Biochemist: The target is a bacterial DUF4258 domain-containing protein.

Target sequence: MKVVYGAHALDTLAERAIERAWVERTLLSPESVEPDPIHPDRMRAFRALPERDGRVLRVVYVPIPGGARVVTMFLDRGRRRKA

Starting nanobody sequence: QVQLVESGGGSVQAGGSLRLSCAASGNIFYNYAMGWFRQAPGKEREGVAALKGAILTTYYADSVKGRFTVSLDNAKNTVYLQMNSLKPEDTALYYCAAVRAGDSTNVLSPSSYSYWGQGTQVTVSA

The two are predicted to dock like this:
């Protein structure tokens, strides 16, 4: 899988203490995926992080051949994976 | 419920080409891994090619690399298997399968998949 991070995405990882491994796991095995309602070329992938007490990571990305270009990411506040 | 319908099977001579189609219900591809499997008489079902819809990553069995191509048409909710340079050993019943992306592990393993089509026959003559 090819994962491309721009400067903003890298800064966001550092700022929010999110590891690349968590982003890549979310892209490889998302619990849900949906189109971005504002930017039709972007997708949102979601997966709960055991490392963050079950908080859900949202990854905003553009699909590319063989992978993704990561636009941004964040932990959804209060959202947790059910049992 | 995910419903899968394969089409495009048939008989060809060795060296020929066929394109299989798998039409799926609804907007499932980016939430699913999609796979193509085949089963020859007396053999176990084996993985041929797969695609993860969220990131459009493709996977191939070694026996078909360079000859087969899996692709997706999101607008038609259809997965294709382009089969080129066909050999008699490719003769089998071909199945389309799907599994939710969060449950996908080994995308070329039949045991990883939850939903299956009816199959379409491919026969390659020497």
């Amino acid at each position: 899988m090819k994962v491309v991070y721009g400067a903003h995405a890298l800064d966001t990882l550092a700022e929010r203490a999110i590891e690349r491994a968590w982003v890549e796991r979310t892209l490889l095995s998302p619990e849900s995926v949906e189109p971005d309602p504002i930017h039709p070329d972007r997708m949102r992938a979601f997966r709960a992080l055991p490392e963050r007490d079950g908080r859900v990571l949202r990854v905003v990305y553009v699909p590319i051949p063989g992978g993704a270009r990561v636009v941004t990411m964040f932990l959804d506040r209060g959202r947790r994976r059910k049992a | 419920q995910v419903q899968l319908v394969e089409s495009g099977g048939g008989s060809v001579q060795a060296g020929g080409s066929l394109r299989l189609s798998c039409a799926a219900s609804g907007n499932i591809f980016y939430n699913y891994a999609m796979g193509w499997f085949r089963q020859a008489p007396g053999k176990e079902r084996e993985g041929v090619a797969a695609l993860k819809g969220a990131i459009l990553t493709t996977y191939y069995a070694d026996s078909v690399k360079g000859r087969f191509t899996v692709s997706l048409d999101n607008a038609k909710n259809t997965v294709y298997l382009q089969m080129n340079s066909l050999k008699p050993e490719d003769t089998a019943l071909y199945y389309c399968a799907a599994v939710r992306a969060g449950d996908s592990t080994n995308v070329l393993s039949p045991s990883s998949y939850s939903y299956w089509g009816q199959g379409t026959q491919v026969t390659v003559s020497a």

Structural biologist: All structures and binding outcomes discussed here are computed, not measured.

Biochemist: Numbering each chain sequentially, what comes of the binder substitutions K to R at position 52 and T to V at position 105?

Structural biologist: Predicted binding is essentially unchanged, so the starting design remains the baseline, our best so far. In CDR2, R52 keeps lysine's hydrogen bond to the backbone of target L28 and also packs against that residue, while binder L56 settles against target P63. Neither residue at binder position 105 makes steady contact.

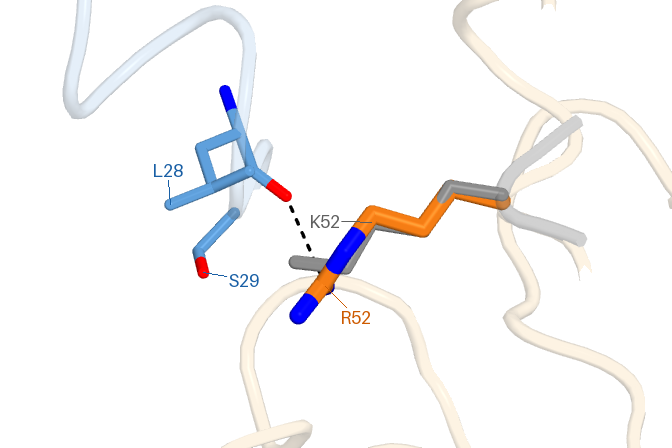
K to R at position 52 beside target L28 and S29, with the old side chain gray, the new one orange and target residues blue. These views use one predicted model apiece and draw its polar contacts as dashes; the discussion ignores those that don't recur across predictions.

Biochemist: What about F to S at position 29 with L to I at position 56?

Structural biologist: That is a large predicted loss. Binder F29 has no steady target contact and L56 only grazes target P63 and G66, yet the variant cannot be placed confidently. The contacts don't explain it.

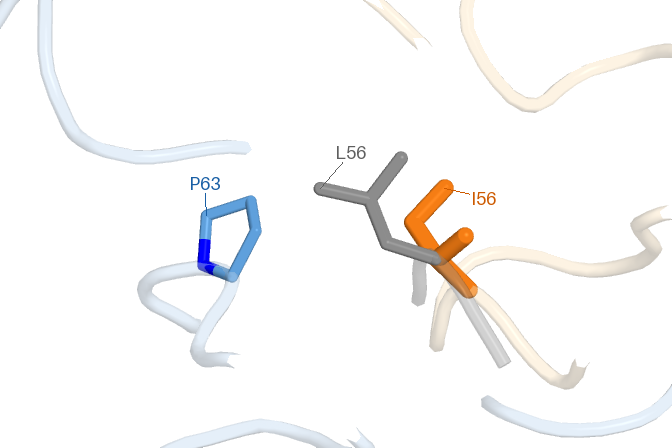
L to I at position 56, near target P63.

Biochemist: And N to D at position 106?

Structural biologist: Predicted binding stays about the same, and the baseline stands. Neither side chain at this CDR3 position engages the target steadily, which may be why the added charge matters little.

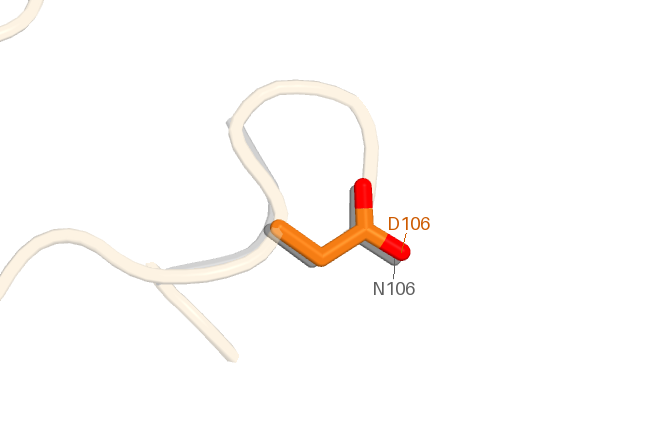
N to D at position 106, with no target residue close enough to draw.

Biochemist: The next trial pairs Y to F at position 30 with A to G at position 101.

Structural biologist: Predicted binding is greatly reduced. In the baseline, binder Y30 rests against target V33, P35 and M43, and binder A101 against target P30. The variant has no reliable pose. Losing tyrosine's hydroxyl or alanine's methyl could matter, but the trial doesn't separate them.

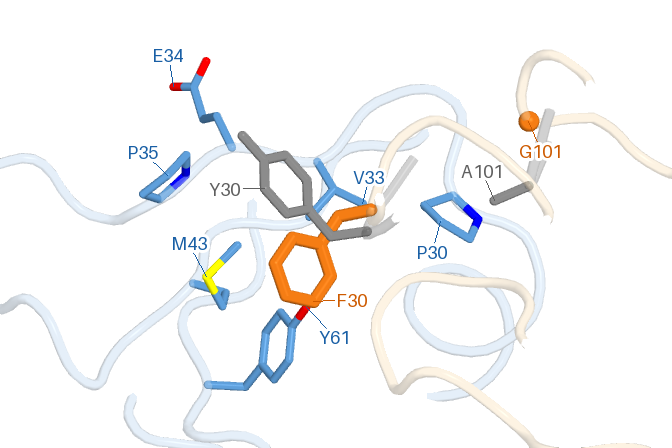
Y to F at position 30 and A to G at position 101, with target P30, V33, P35 and M43.

Biochemist: How do G to R at position 53 and A to S at position 101 fare?

Structural biologist: They are computed to be strongly unfavorable, and the binder's placement becomes uncertain. Binder G53 has no steady contact, but arginine might strain its loop. Serine also puts a polar group where alanine meets the nonpolar ring of target P30. Either could be responsible.

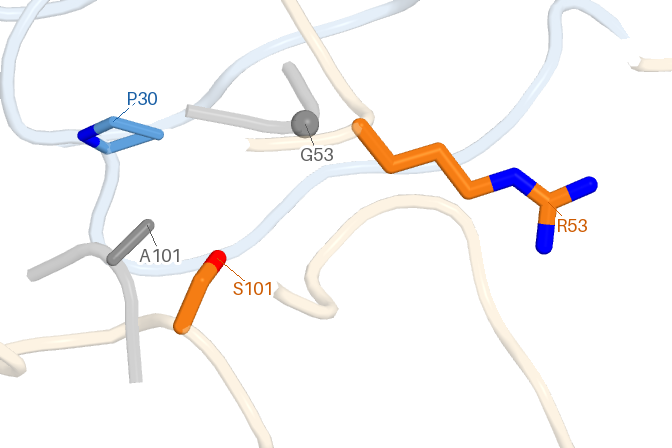
A to S at position 101 and G to R at position 53, with target P30.

Biochemist: What about K to R at position 52 again, now with T to L at position 57?

Structural biologist: This gives a predicted gain, and both enter the baseline. Where binder T57 only brushes target M1, G66 and G67, L57 packs against M1 and G66. Binder R52 again adds packing to its hydrogen bond with target L28, and binder I55 gains contact with target Y61. Since R52 brings no gain in its earlier pairing, leucine's nonpolar contact is the likelier cause, though it isn't tested alone.

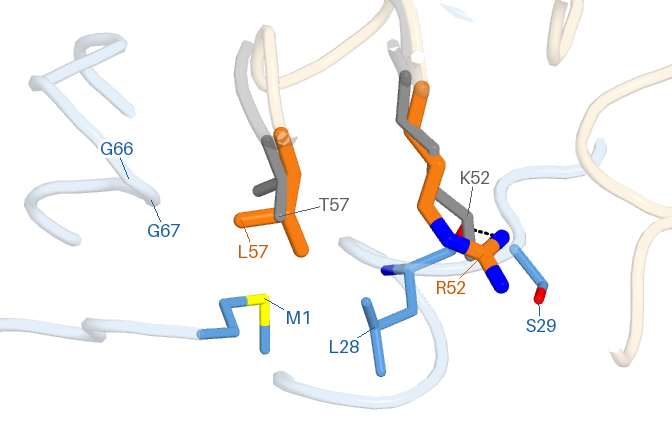
T to L at position 57 and K to R at position 52, with target M1, L28, S29, G66 and G67.

Biochemist: Next come A to W at position 101 and G to N at position 102.

Structural biologist: The predicted loss is large. Binder W101 lies against target L28 and S29 instead of P30, and N102 loses glycine's backbone hydrogen bonds to target P30 and R47. Binder R100 loses its bond to target E31, and some CDR2 packing goes. New hydrogen bonds, from binder I55 to target G67 and binder D103 to target S29, apparently don't compensate. The added bulk may displace CDR3.

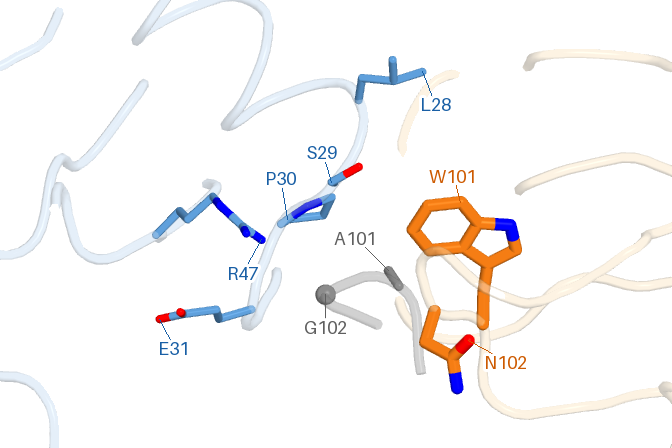
A to W at position 101 and G to N at position 102, with target L28, S29, P30, E31 and R47.

Biochemist: And Y to M at position 30 with Y to K at position 59?

Structural biologist: Predicted binding is sharply reduced. Binder M30 still meets target V33, P35 and M43 and adds E34, while binder K59 loses tyrosine's faint contact with target L28. Either aromatic ring might provide a fit that a flexible chain cannot.

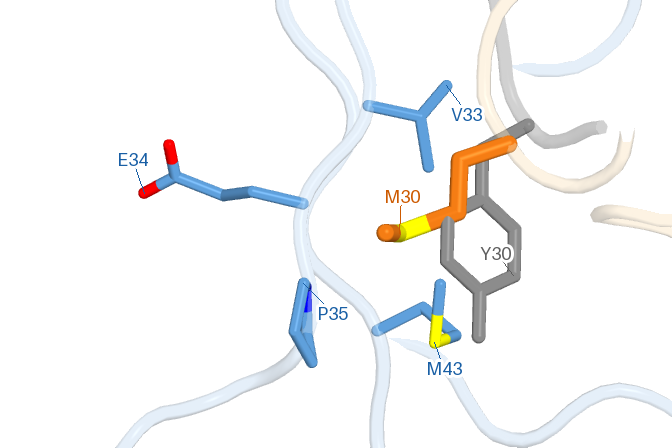
Y to M at position 30, with target V33, E34, P35 and M43.

Biochemist: What does F to L at position 29 do?

Structural biologist: Predicted binding is improved, and L29 joins the baseline. Neither residue touches the target steadily, so the contacts offer no explanation. An effect on the shape of CDR1, next to binder Y30, is possible.

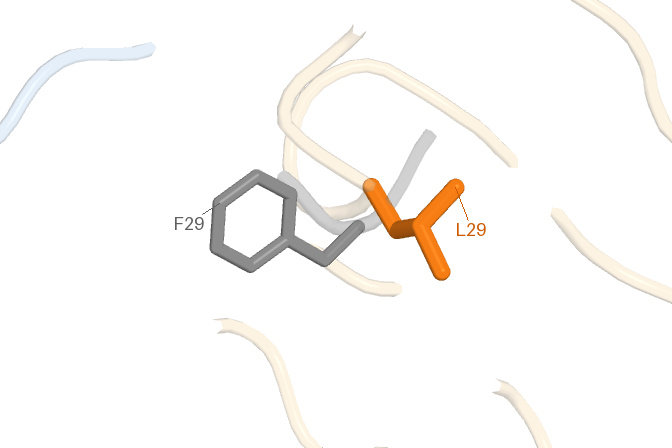
F to L at position 29, with no target residue near enough to show.

Biochemist: What about A to Q at position 101 alone?

Structural biologist: It is computed to be strongly unfavorable. Glutamine still lies against target P30, but neighboring binder G102 loses its backbone hydrogen bond to target R47. This suggests that a longer side chain here disturbs how the loop sits.

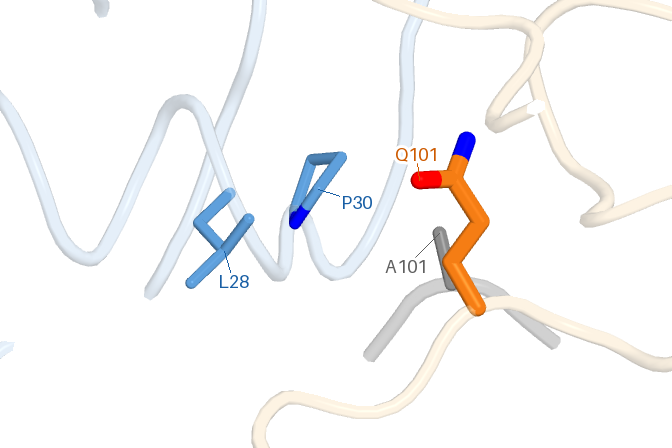
A to Q at position 101, with target L28 and P30.

Biochemist: The next trial combines I to T at position 28 and M to F at position 34.

Structural biologist: The pair yields a predicted gain and is carried forward. Neither binder position has steady target contact before or after, and binder N31 and A54 actually lose packing against target V33. The contacts don't account for the gain, and neither substitution can be credited alone.

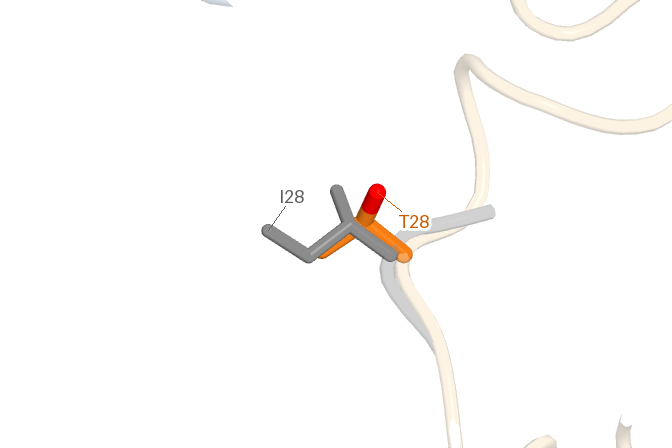
I to T at position 28, with no target residue within drawing range.

Biochemist: How does Y to N at position 30 fare?

Structural biologist: Predicted binding is reduced. Asparagine keeps contact with target V33 and M43 but loses P35, although binder A54 picks up target P30. A small polar side chain probably covers this nonpolar patch less well than tyrosine's ring.

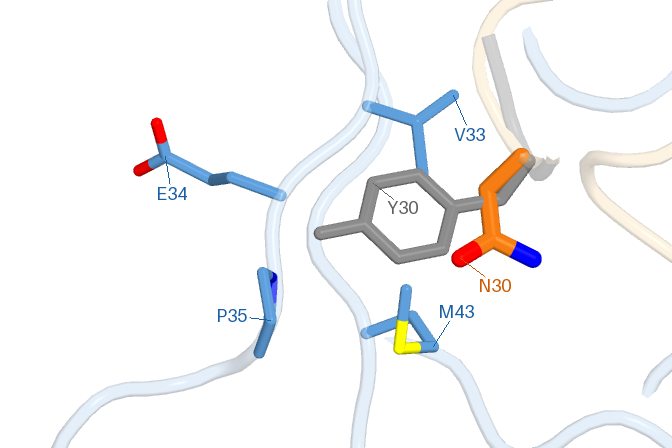
Y to N at position 30, with target V33, E34, P35 and M43.

Biochemist: And R to H at position 52 with L to F at position 57?

Structural biologist: Together they give a large predicted loss. Binder H52 retains the hydrogen bond and packing with target L28, and F57 still meets target M1 and G66. Binder A54 even gains packing with target V33, and binder S104 a hydrogen bond to target S29. The rings may fit poorly, but the contacts leave the loss unexplained.

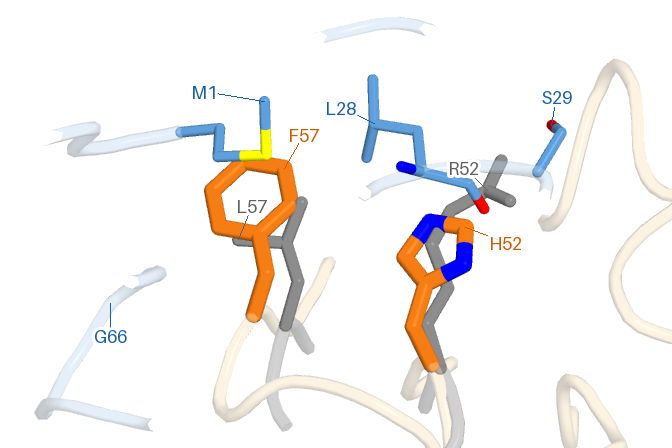
L to F at position 57 and R to H at position 52, with target M1, L28, S29 and G66.

Biochemist: What happens with I to E at position 55?

Structural biologist: Predicted binding is greatly reduced, and no dependable pose emerges. Binder I55 nestles among target M1, L27, L28, Y61 and G67. Burying a carboxylate in such nonpolar surroundings probably strips it of water with little in return.

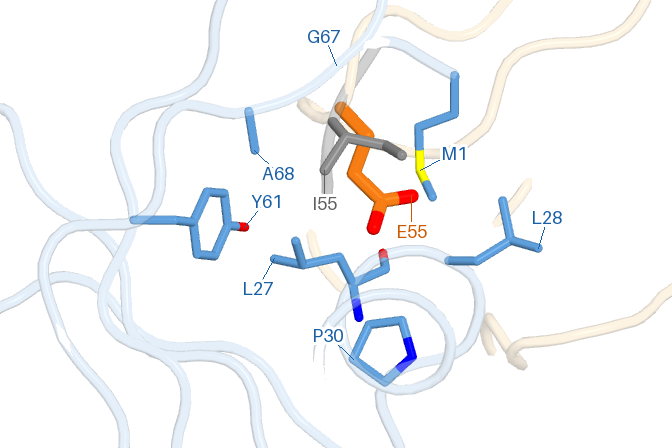
I to E at position 55, laid onto the earlier design's pose, with target M1, L27, L28, Y61 and G67.

Biochemist: And R to Q at position 52 with I to D at position 55?

Structural biologist: This too is computed to be strongly unfavorable, with no trustworthy placement. Aspartate brings charge to the same nonpolar site, consistent with the glutamate result. Replacing binder R52, which holds target L28, may also contribute.

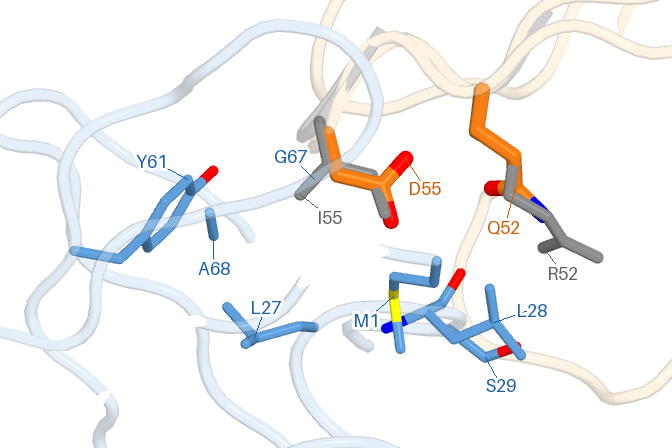
I to D at position 55 and R to Q at position 52, laid onto the earlier design's pose, with target M1, L27, L28, Y61 and G67.

Biochemist: What about L to V at position 57?

Structural biologist: Predicted binding is about unchanged, so the baseline keeps leucine. Valine also packs against target M1 and G66, and binder A54 regains contact with target V33. A smaller aliphatic side chain seems sufficient.

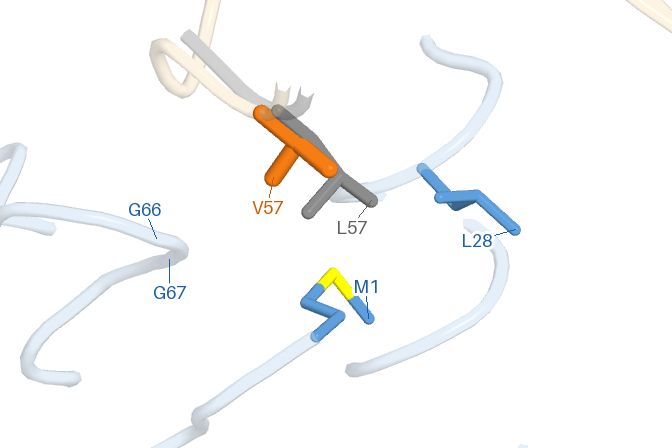
L to V at position 57, with target M1, L28, G66 and G67.

Biochemist: What comes of F to M at position 34 and R to K at position 52, both starting residues?

Structural biologist: The result is a predicted loss. Binder K52 keeps both the hydrogen bond and the packing with target L28, binder position 34 still has no steady contact, and binder A54 gains target V33. That doesn't explain the loss, but it suggests that F34, R52 or both help the baseline.

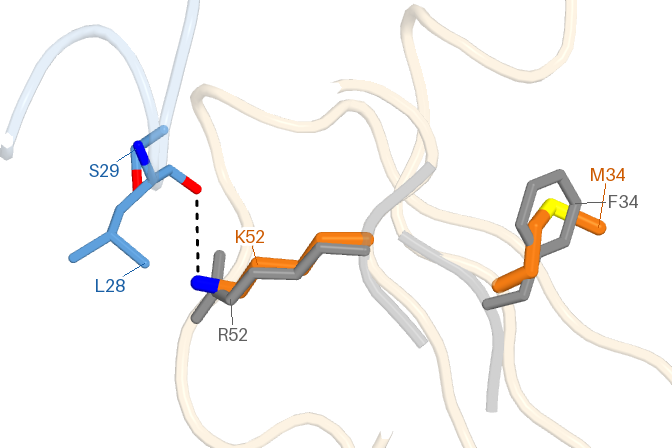
R to K at position 52 and F to M at position 34, with target L28 and S29.

Biochemist: And G to T at position 102 with S to A at position 104?

Structural biologist: Predicted binding is reduced. Binder T102 leans against target E31 but lacks glycine's backbone hydrogen bonds to target P30 and R47. Binder A104 loses serine's light touch on target L28 and S29. Glycine may permit a backbone shape that threonine and asparagine resist, though neither is tested alone.

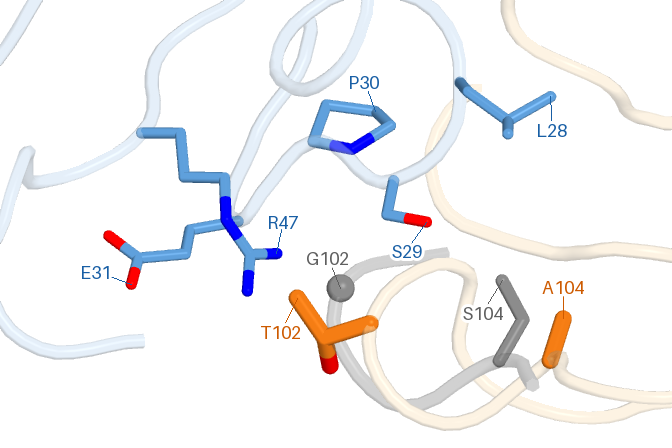
G to T at position 102 and S to A at position 104, with target L28, S29, P30, E31 and R47.

Biochemist: Which design is best overall?

Structural biologist: It carries I to T at position 28, F to L at position 29, M to F at position 34, K to R at position 52 and T to L at position 57. Its predicted binding is greatly improved over the start, and its interface is modelled with confidence.

Final sequence: QVQLVESGGGSVQAGGSLRLSCAASGNTLYNYAFGWFRQAPGKEREGVAALRGAILLTYYADSVKGRFTVSLDNAKNTVYLQMNSLKPEDTALYYCAAVRAGDSTNVLSPSSYSYWGQGTQVTVSA

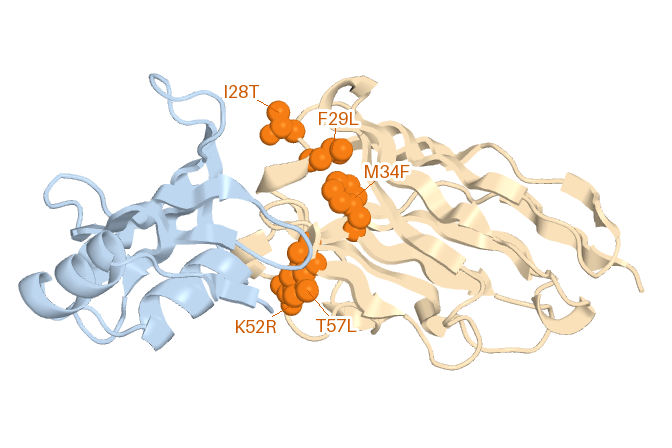
The whole final complex, with the target pale blue, the binder pale orange and side chains that differ from the start as orange spheres.

Biochemist: So what does this target want from a binder?

Structural biologist: The predictions favor nonpolar packing supported by backbone hydrogen bonds. That means binder tyrosine at 30 over target V33, P35 and M43, isoleucine at 55 among target M1, L27, L28, Y61 and G67, and leucine or valine at 57 against target M1 and G66. In CDR3 they favor small residues, with A101 against target P30 and G102 bonding to target P30 and R47.

Binder N31, R52 and R100 bond to the backbones of target V33, L28 and E31, respectively, and the backbone of binder A54 bonds to target Y61. Binder L29 and the pair T28 and F34 are also favored, despite lacking steady contact.

The predictions argue against negative charge at binder position 55 and against replacing Y30 or A101. From paired substitutions only, they also caution against replacing G102 or putting rings at both 52 and 57.